An arginine on an exposed strand marks this site on a DUF4252 domain-containing protein from Flavobacteriales. Its backbone is available for strand pairing, and around it lie hydrophobic patches and more positively charged side chains.

The target sequence is: MTNYLFYFSFFAVSFASWGQFELKNAVIVGQFDKPEDRYAIEVNVTEIFSQIGIKTIPLQNIIKQGGSALILIEDSVQNALKRKGFDTYVVINVRGYDRTFKPSTTKERFDEVLNRTSIYKLYKDESTSISFEFIFFRNNEVVFRDILKCGNISDRDSTIKRFKKKLPKRMKKKWKVY

The starting design is a 76-residue minibinder: MLNLKIEPNPNDPNDMRVSFEVDKEKAQEIYEKVMKKLDKAGLDFPQLLTKDGKEIVTVIVDKKDVDKVVKILEKI

All structures and effects on binding here are a prediction model's presumably reasonable guesses, and none has been measured.

At the start, the binder's third strand pairs with the target's, Leu48 with target Arg145 and Thr50 with target Val143. The binder's first helix lies over target Arg95, Phe101 and Ile147, while acidic binder loops meet target Arg170, Lys173 and Lys174. Each variant edits the current lead, the best binder design so far, and is compared with it.

What does I60V do in the binder's fourth strand?

It is expected to hurt greatly. Binder Ile60 rests against target Lys174 and hydrogen-bonds to it through the backbone. With valine, the binder cannot be placed reliably. The contacts do not explain why one carbon should matter so much.

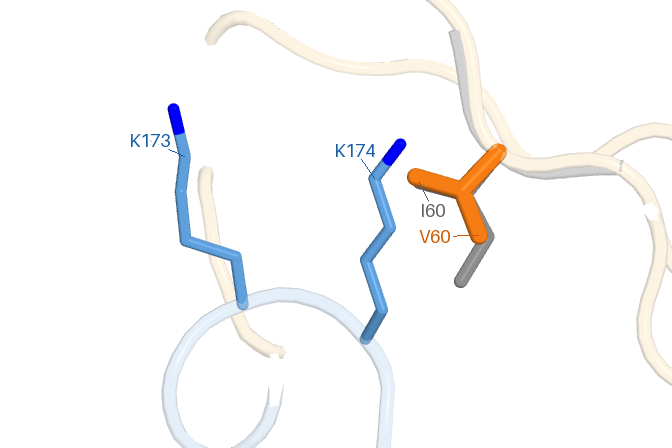
I60V beside target Lys173 and Lys174, with the old side chain gray, the new one orange and target residues blue. Only one of the repeated predictions is pictured each time, with dashes for its possible hydrogen bonds; only those that persist from model to model count as bonds in the text.

How do Y31F in the first helix and F45K in a loop fare together?

The variant is a far poorer predicted binder, with no dependable placement. In the current lead, Tyr31 lies against target Arg145, and Phe45 against target Phe101, Ile147 and Lys149. Lysine probably suits that greasy, positively edged patch badly, though the pair does not separate the edits.

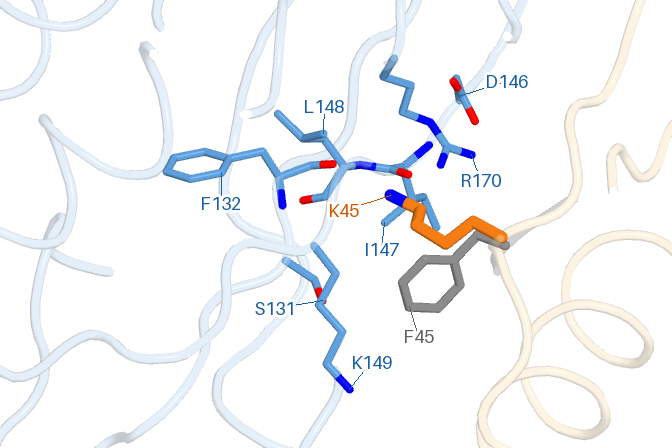
F45K among target residues including Ile147, Lys149 and Arg170.

What if the pairing strand takes L48R and L49K?

This is expected to be a much weaker binder. Binder position 48 loses its backbone pairing with target Arg145, and position 49 leaves target Gly19, Phe21 and Phe144. The binder docks differently, its Arg48 forming a salt bridge with target Glu74. Two positive charges seem ill matched to a hydrophobic surface flanked by basic residues.

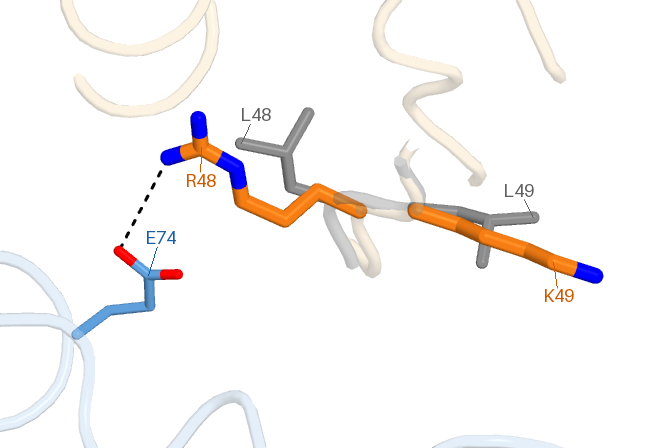
L48R and L49K with target Glu74.

What comes of Q28L in the first helix?

It is expected to help, and the variant becomes the current lead. Binder Gln28 hydrogen-bonds to target Arg145, whereas leucine nestles against both that arginine and target Thr106. Arginine's long hydrocarbon stem plausibly makes a good partner for a nonpolar group. Binder Leu48 also gains packing against target Arg145, and binder Glu21 against target Trp18, although contacts with target Phe15 and Arg99 are lost.

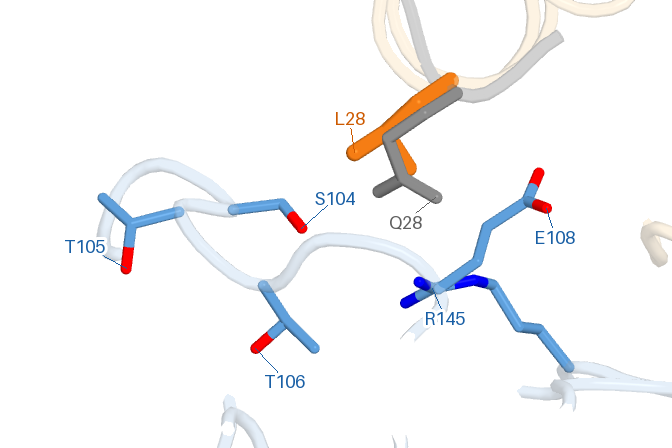
Q28L near target Ser104, Thr106 and Arg145.

How does the design respond to P10L in a loop and R17K in the second strand?

It becomes a much poorer predicted binder. Binder position 10 moves from target Gln20 to Lys176, while position 17 still only grazes the target. Neighbouring binder Asn11 loses its hold on target Lys172, Lys173 and Trp175, which suggests that proline's rigidity may help shape this loop.

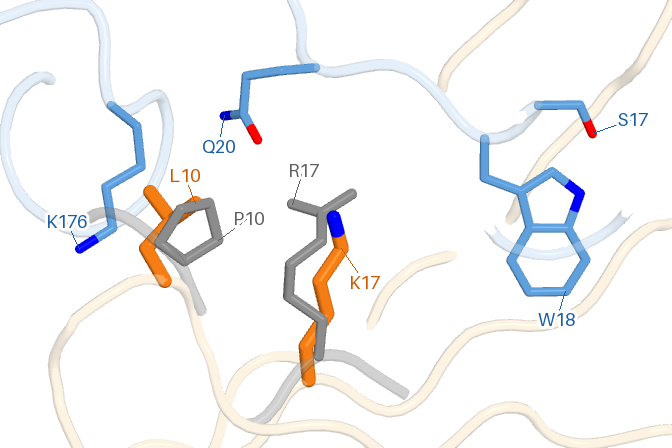
P10L and R17K with target Trp18, Gln20 and Lys176.

What about two tyrosines, E32Y and L49Y?

They are expected to hurt badly, and no trustworthy complex emerges. On the binder's helix, Glu32 forms a salt bridge with target Arg95, while binder Leu49 fits against target Phe21 and Phe144. The lost charge, the added bulk or both could be responsible.

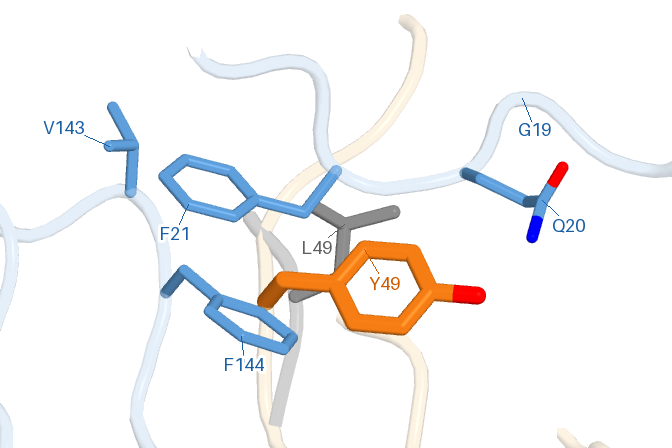
L49Y beside target Phe21 and Phe144.

And two isoleucines, K5I and F45I?

The result is expected to be a far weaker binder. In the binder's first strand, Ile5 only brushes target Trp18, where lysine lies firmly against it. Binder Ile45 keeps the phenylalanine's partners and adds a backbone hydrogen bond to target Arg170. However, the binder shifts and its Asn11 loses a bond to target Trp175, so the branched side chains may fit less well.

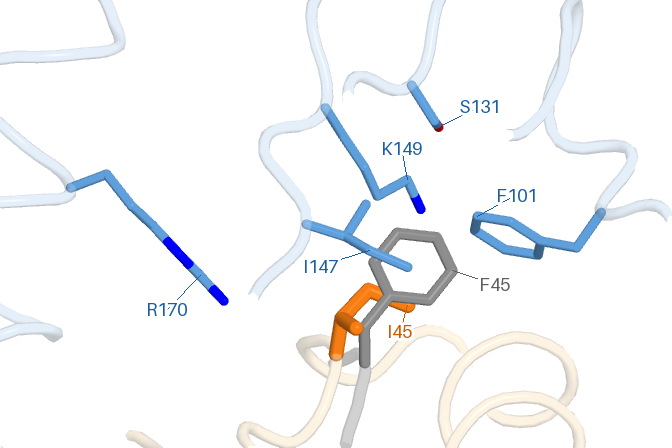
F45I with target Phe101, Ile147, Lys149 and Arg170.

What happens when K40R accompanies I60V?

Predicted binding is about unchanged, and neither edit is kept. Binder position 40, on the helix, skims target Arg99 either way, and Val60 retains both contacts with target Lys174. Valine is therefore tolerated here, unlike in the starting design, though the contacts do not show why.

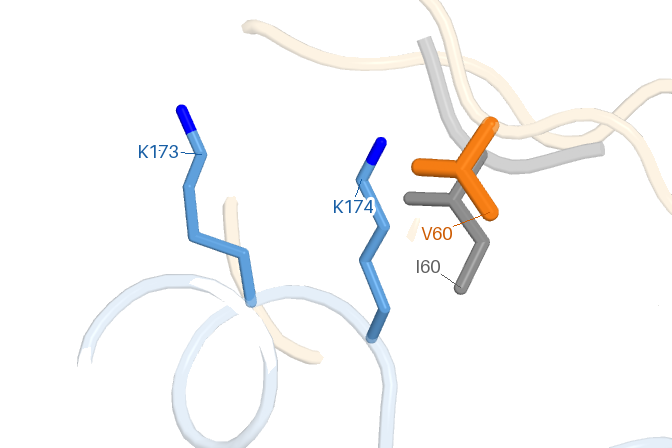
I60V next to target Lys173 and Lys174.

Does D39E change anything on the first helix?

It gives a poorer predicted binder. Binder Asp39 sits against target Phe101, while glutamate finds no lasting contact. Since the charge is the same, the extra length is the likely problem.

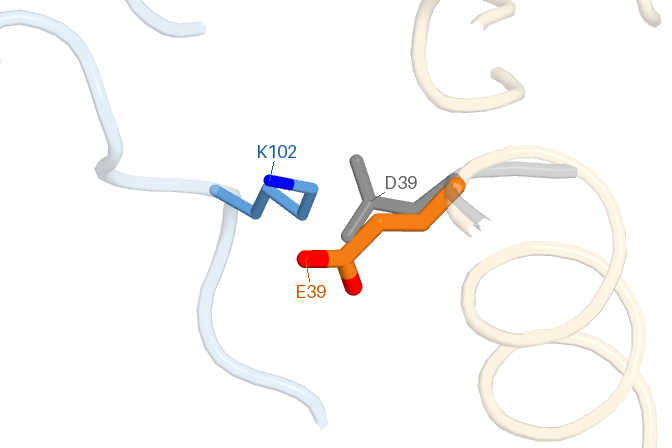
D39E with target Lys102.

What does D44Q do in the loop before the pairing strand?

It is expected to hurt severely, leaving the binder without a convincing position. Binder Asp44 forms salt bridges with target Arg170 and Lys174. Neutral glutamine cannot replace them, so this single edit argues for a negative charge here.

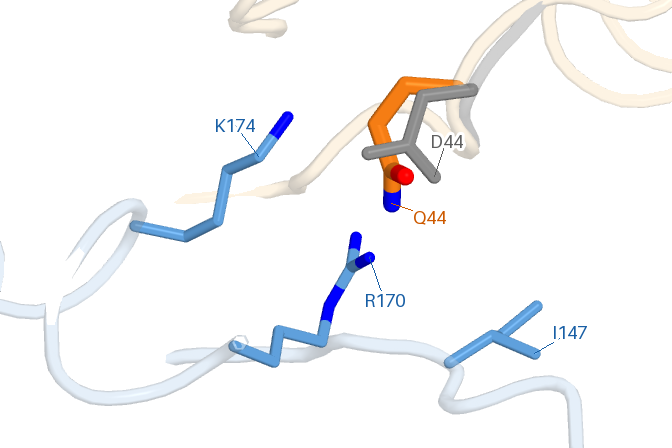
D44Q near target Arg170 and Lys174.

How do K5L and R17T fare in the first two strands?

The variant is expected to be a much weaker binder. Binder Lys5 leans on target Trp18, and binder Arg17 lightly touches target Trp18 and Gln20. Neither replacement holds a contact, perhaps because reaching this edge takes a long side chain.

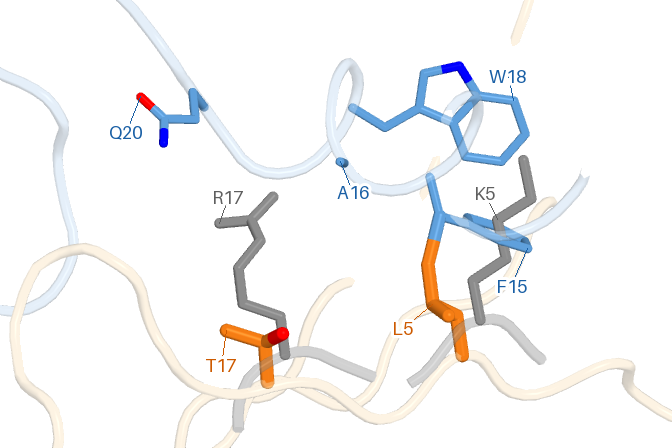
K5L and R17T with target Trp18 and Gln20.

What follows from E7A in the first strand and P46N in a loop?

Together they make a far poorer predicted binder. Both original residues are marginal contacts, Glu7 with target Ser17 and Trp18, and Pro46 with target Asp146. The variant binds in another arrangement, with Ala7 free and Asn46 hydrogen-bonded to target Arg95 and Glu108. The proline may matter more for backbone shape than for contact.

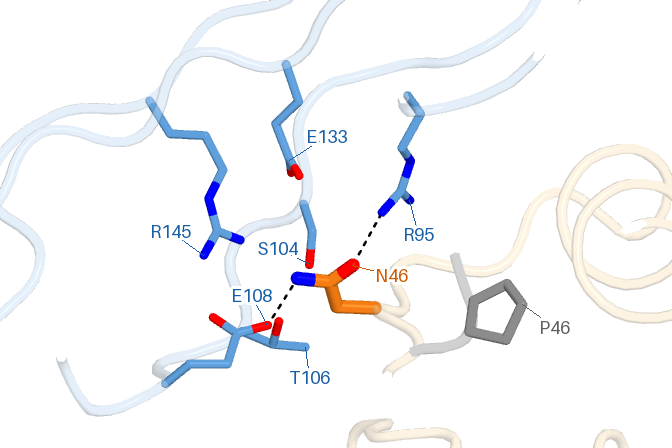
P46N with target Arg95, Ser104 and Glu108.

What does Y31F do alone?

It is expected to make little difference and is not carried forward. Without its hydroxyl, the binder's ring rests on target Ile147 instead of Arg145. This points to F45K as the likelier trouble in the earlier pair, although that variant lacks Q28L.

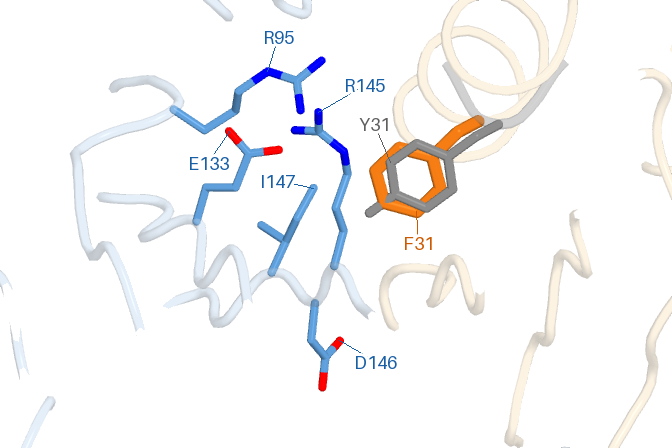
Y31F near target Arg145 and Ile147.

What if two loops change through N11A and D44W?

A much weaker binder is expected, with no reliable docking. Alanine cannot reproduce binder Asn11's hydrogen bonds to the backbone of target Lys172 and Trp175, and tryptophan cannot form Asp44's salt bridges. Given D44Q, the lost charge might be enough by itself.

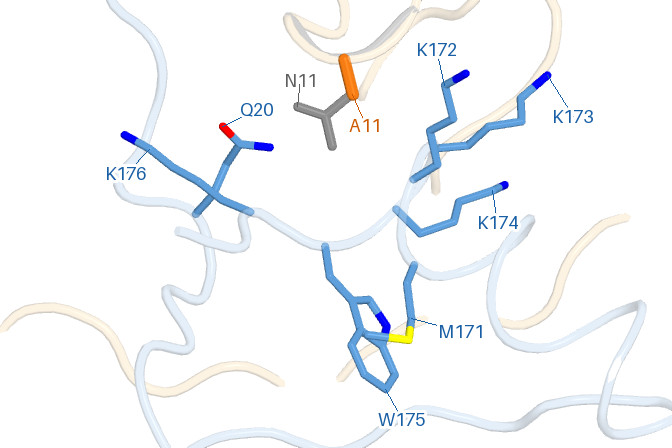
N11A beside target Lys172, Lys173 and Trp175.

How does K24R in the first helix combine with I56V in the fourth strand?

The pair is expected to hurt greatly. Binder position 24 loses its salt bridge with target Glu108, position 56 loses its packing against target Trp18, and the binder shifts. Similar chemistry apparently does not ensure a similar fit.

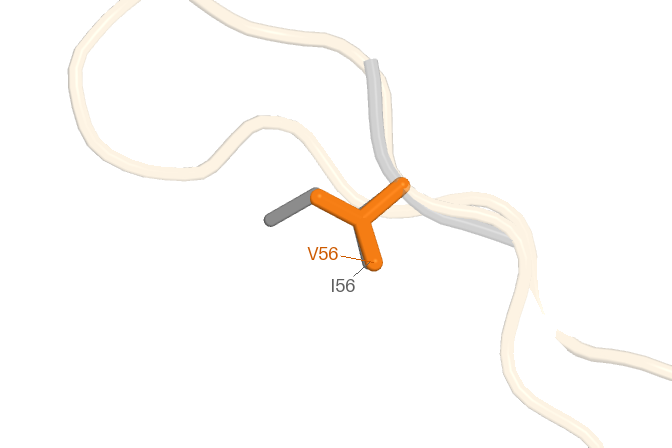
I56V, with no target residue near enough to draw.

And R17K with I56L?

This too is a far poorer predicted binder. Neither new side chain keeps a steady contact, and as the binder shifts, its Leu48 stops packing against target Arg145. Both replacements of binder Ile56 lose target Trp18, hinting that isoleucine's shape matters, but neither is tested alone.

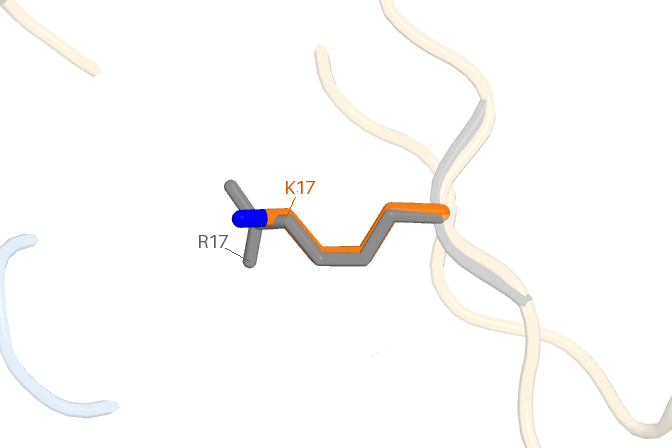
R17K, with no target residue within drawing range.

What do E32D on the helix and G42D in the following loop bring?

The variant is expected to be a stronger binder and becomes the current lead. Binder Asp32 keeps the salt bridge with target Arg95, adds hydrogen bonds to target Ser104 and packs against target Pro103. It also avoids the glutamate's close approach to the like charge of target Glu133. Binder Asp42 forms a salt bridge with target Arg99, where glycine has no steady contact. Either edit or both may supply the gain.

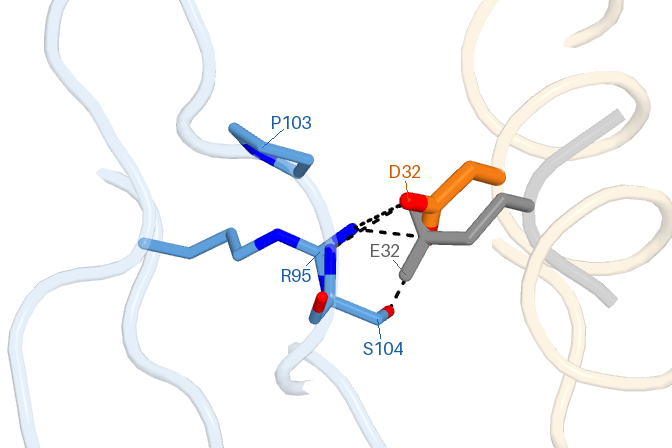
E32D with target Arg95, Pro103 and Ser104.

Which design is best overall?

It carries Q28L, E32D and G42D and is a better predicted binder than the start: MLNLKIEPNPNDPNDMRVSFEVDKEKALEIYDKVMKKLDKADLDFPQLLTKDGKEIVTVIVDKKDVDKVVKILEKI

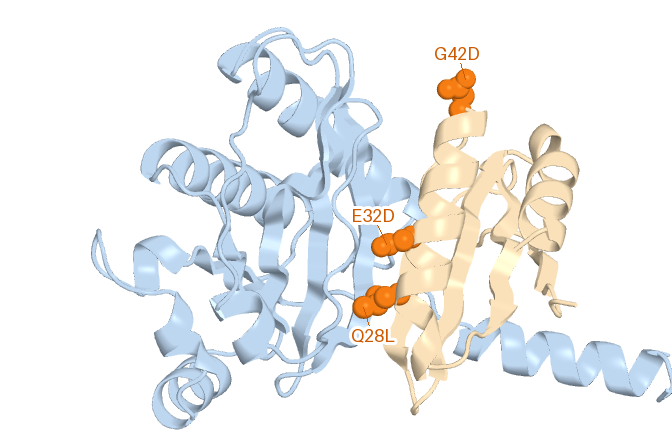
The whole final complex, with the target pale blue, the binder pale orange and the side chains changed from the start as orange spheres.

What does this target want from a binder?

The predictions favor a strand that pairs with target Val143 and Arg145, surrounded by well-fitted nonpolar side chains. Binder Leu49 covers target Phe21 and Phe144, binder Phe45 meets target Phe101 and Ile147, and binder Leu28 lies along target Arg145. Binder position 31 accepts tyrosine or phenylalanine.

Around this core they favor short acidic side chains. The clearest cases are binder Asp44, facing target Arg170 and Lys174, and binder Asp39, beside target Phe101. Binder Asp32 and Asp42, facing target Arg95 and Arg99, are supported only as a pair. Combined edits also suggest keeping binder Asn11 against the target's backbone, and binder Lys5 and Ile56 against target Trp18.

The predictions disfavor positive charges on the binder's hydrophobic core contacts, a neutral residue at position 44 and a longer acid at 39. Less certainly, they disfavor tyrosines at 32 and 49 and replacing the loop prolines at 10 and 46.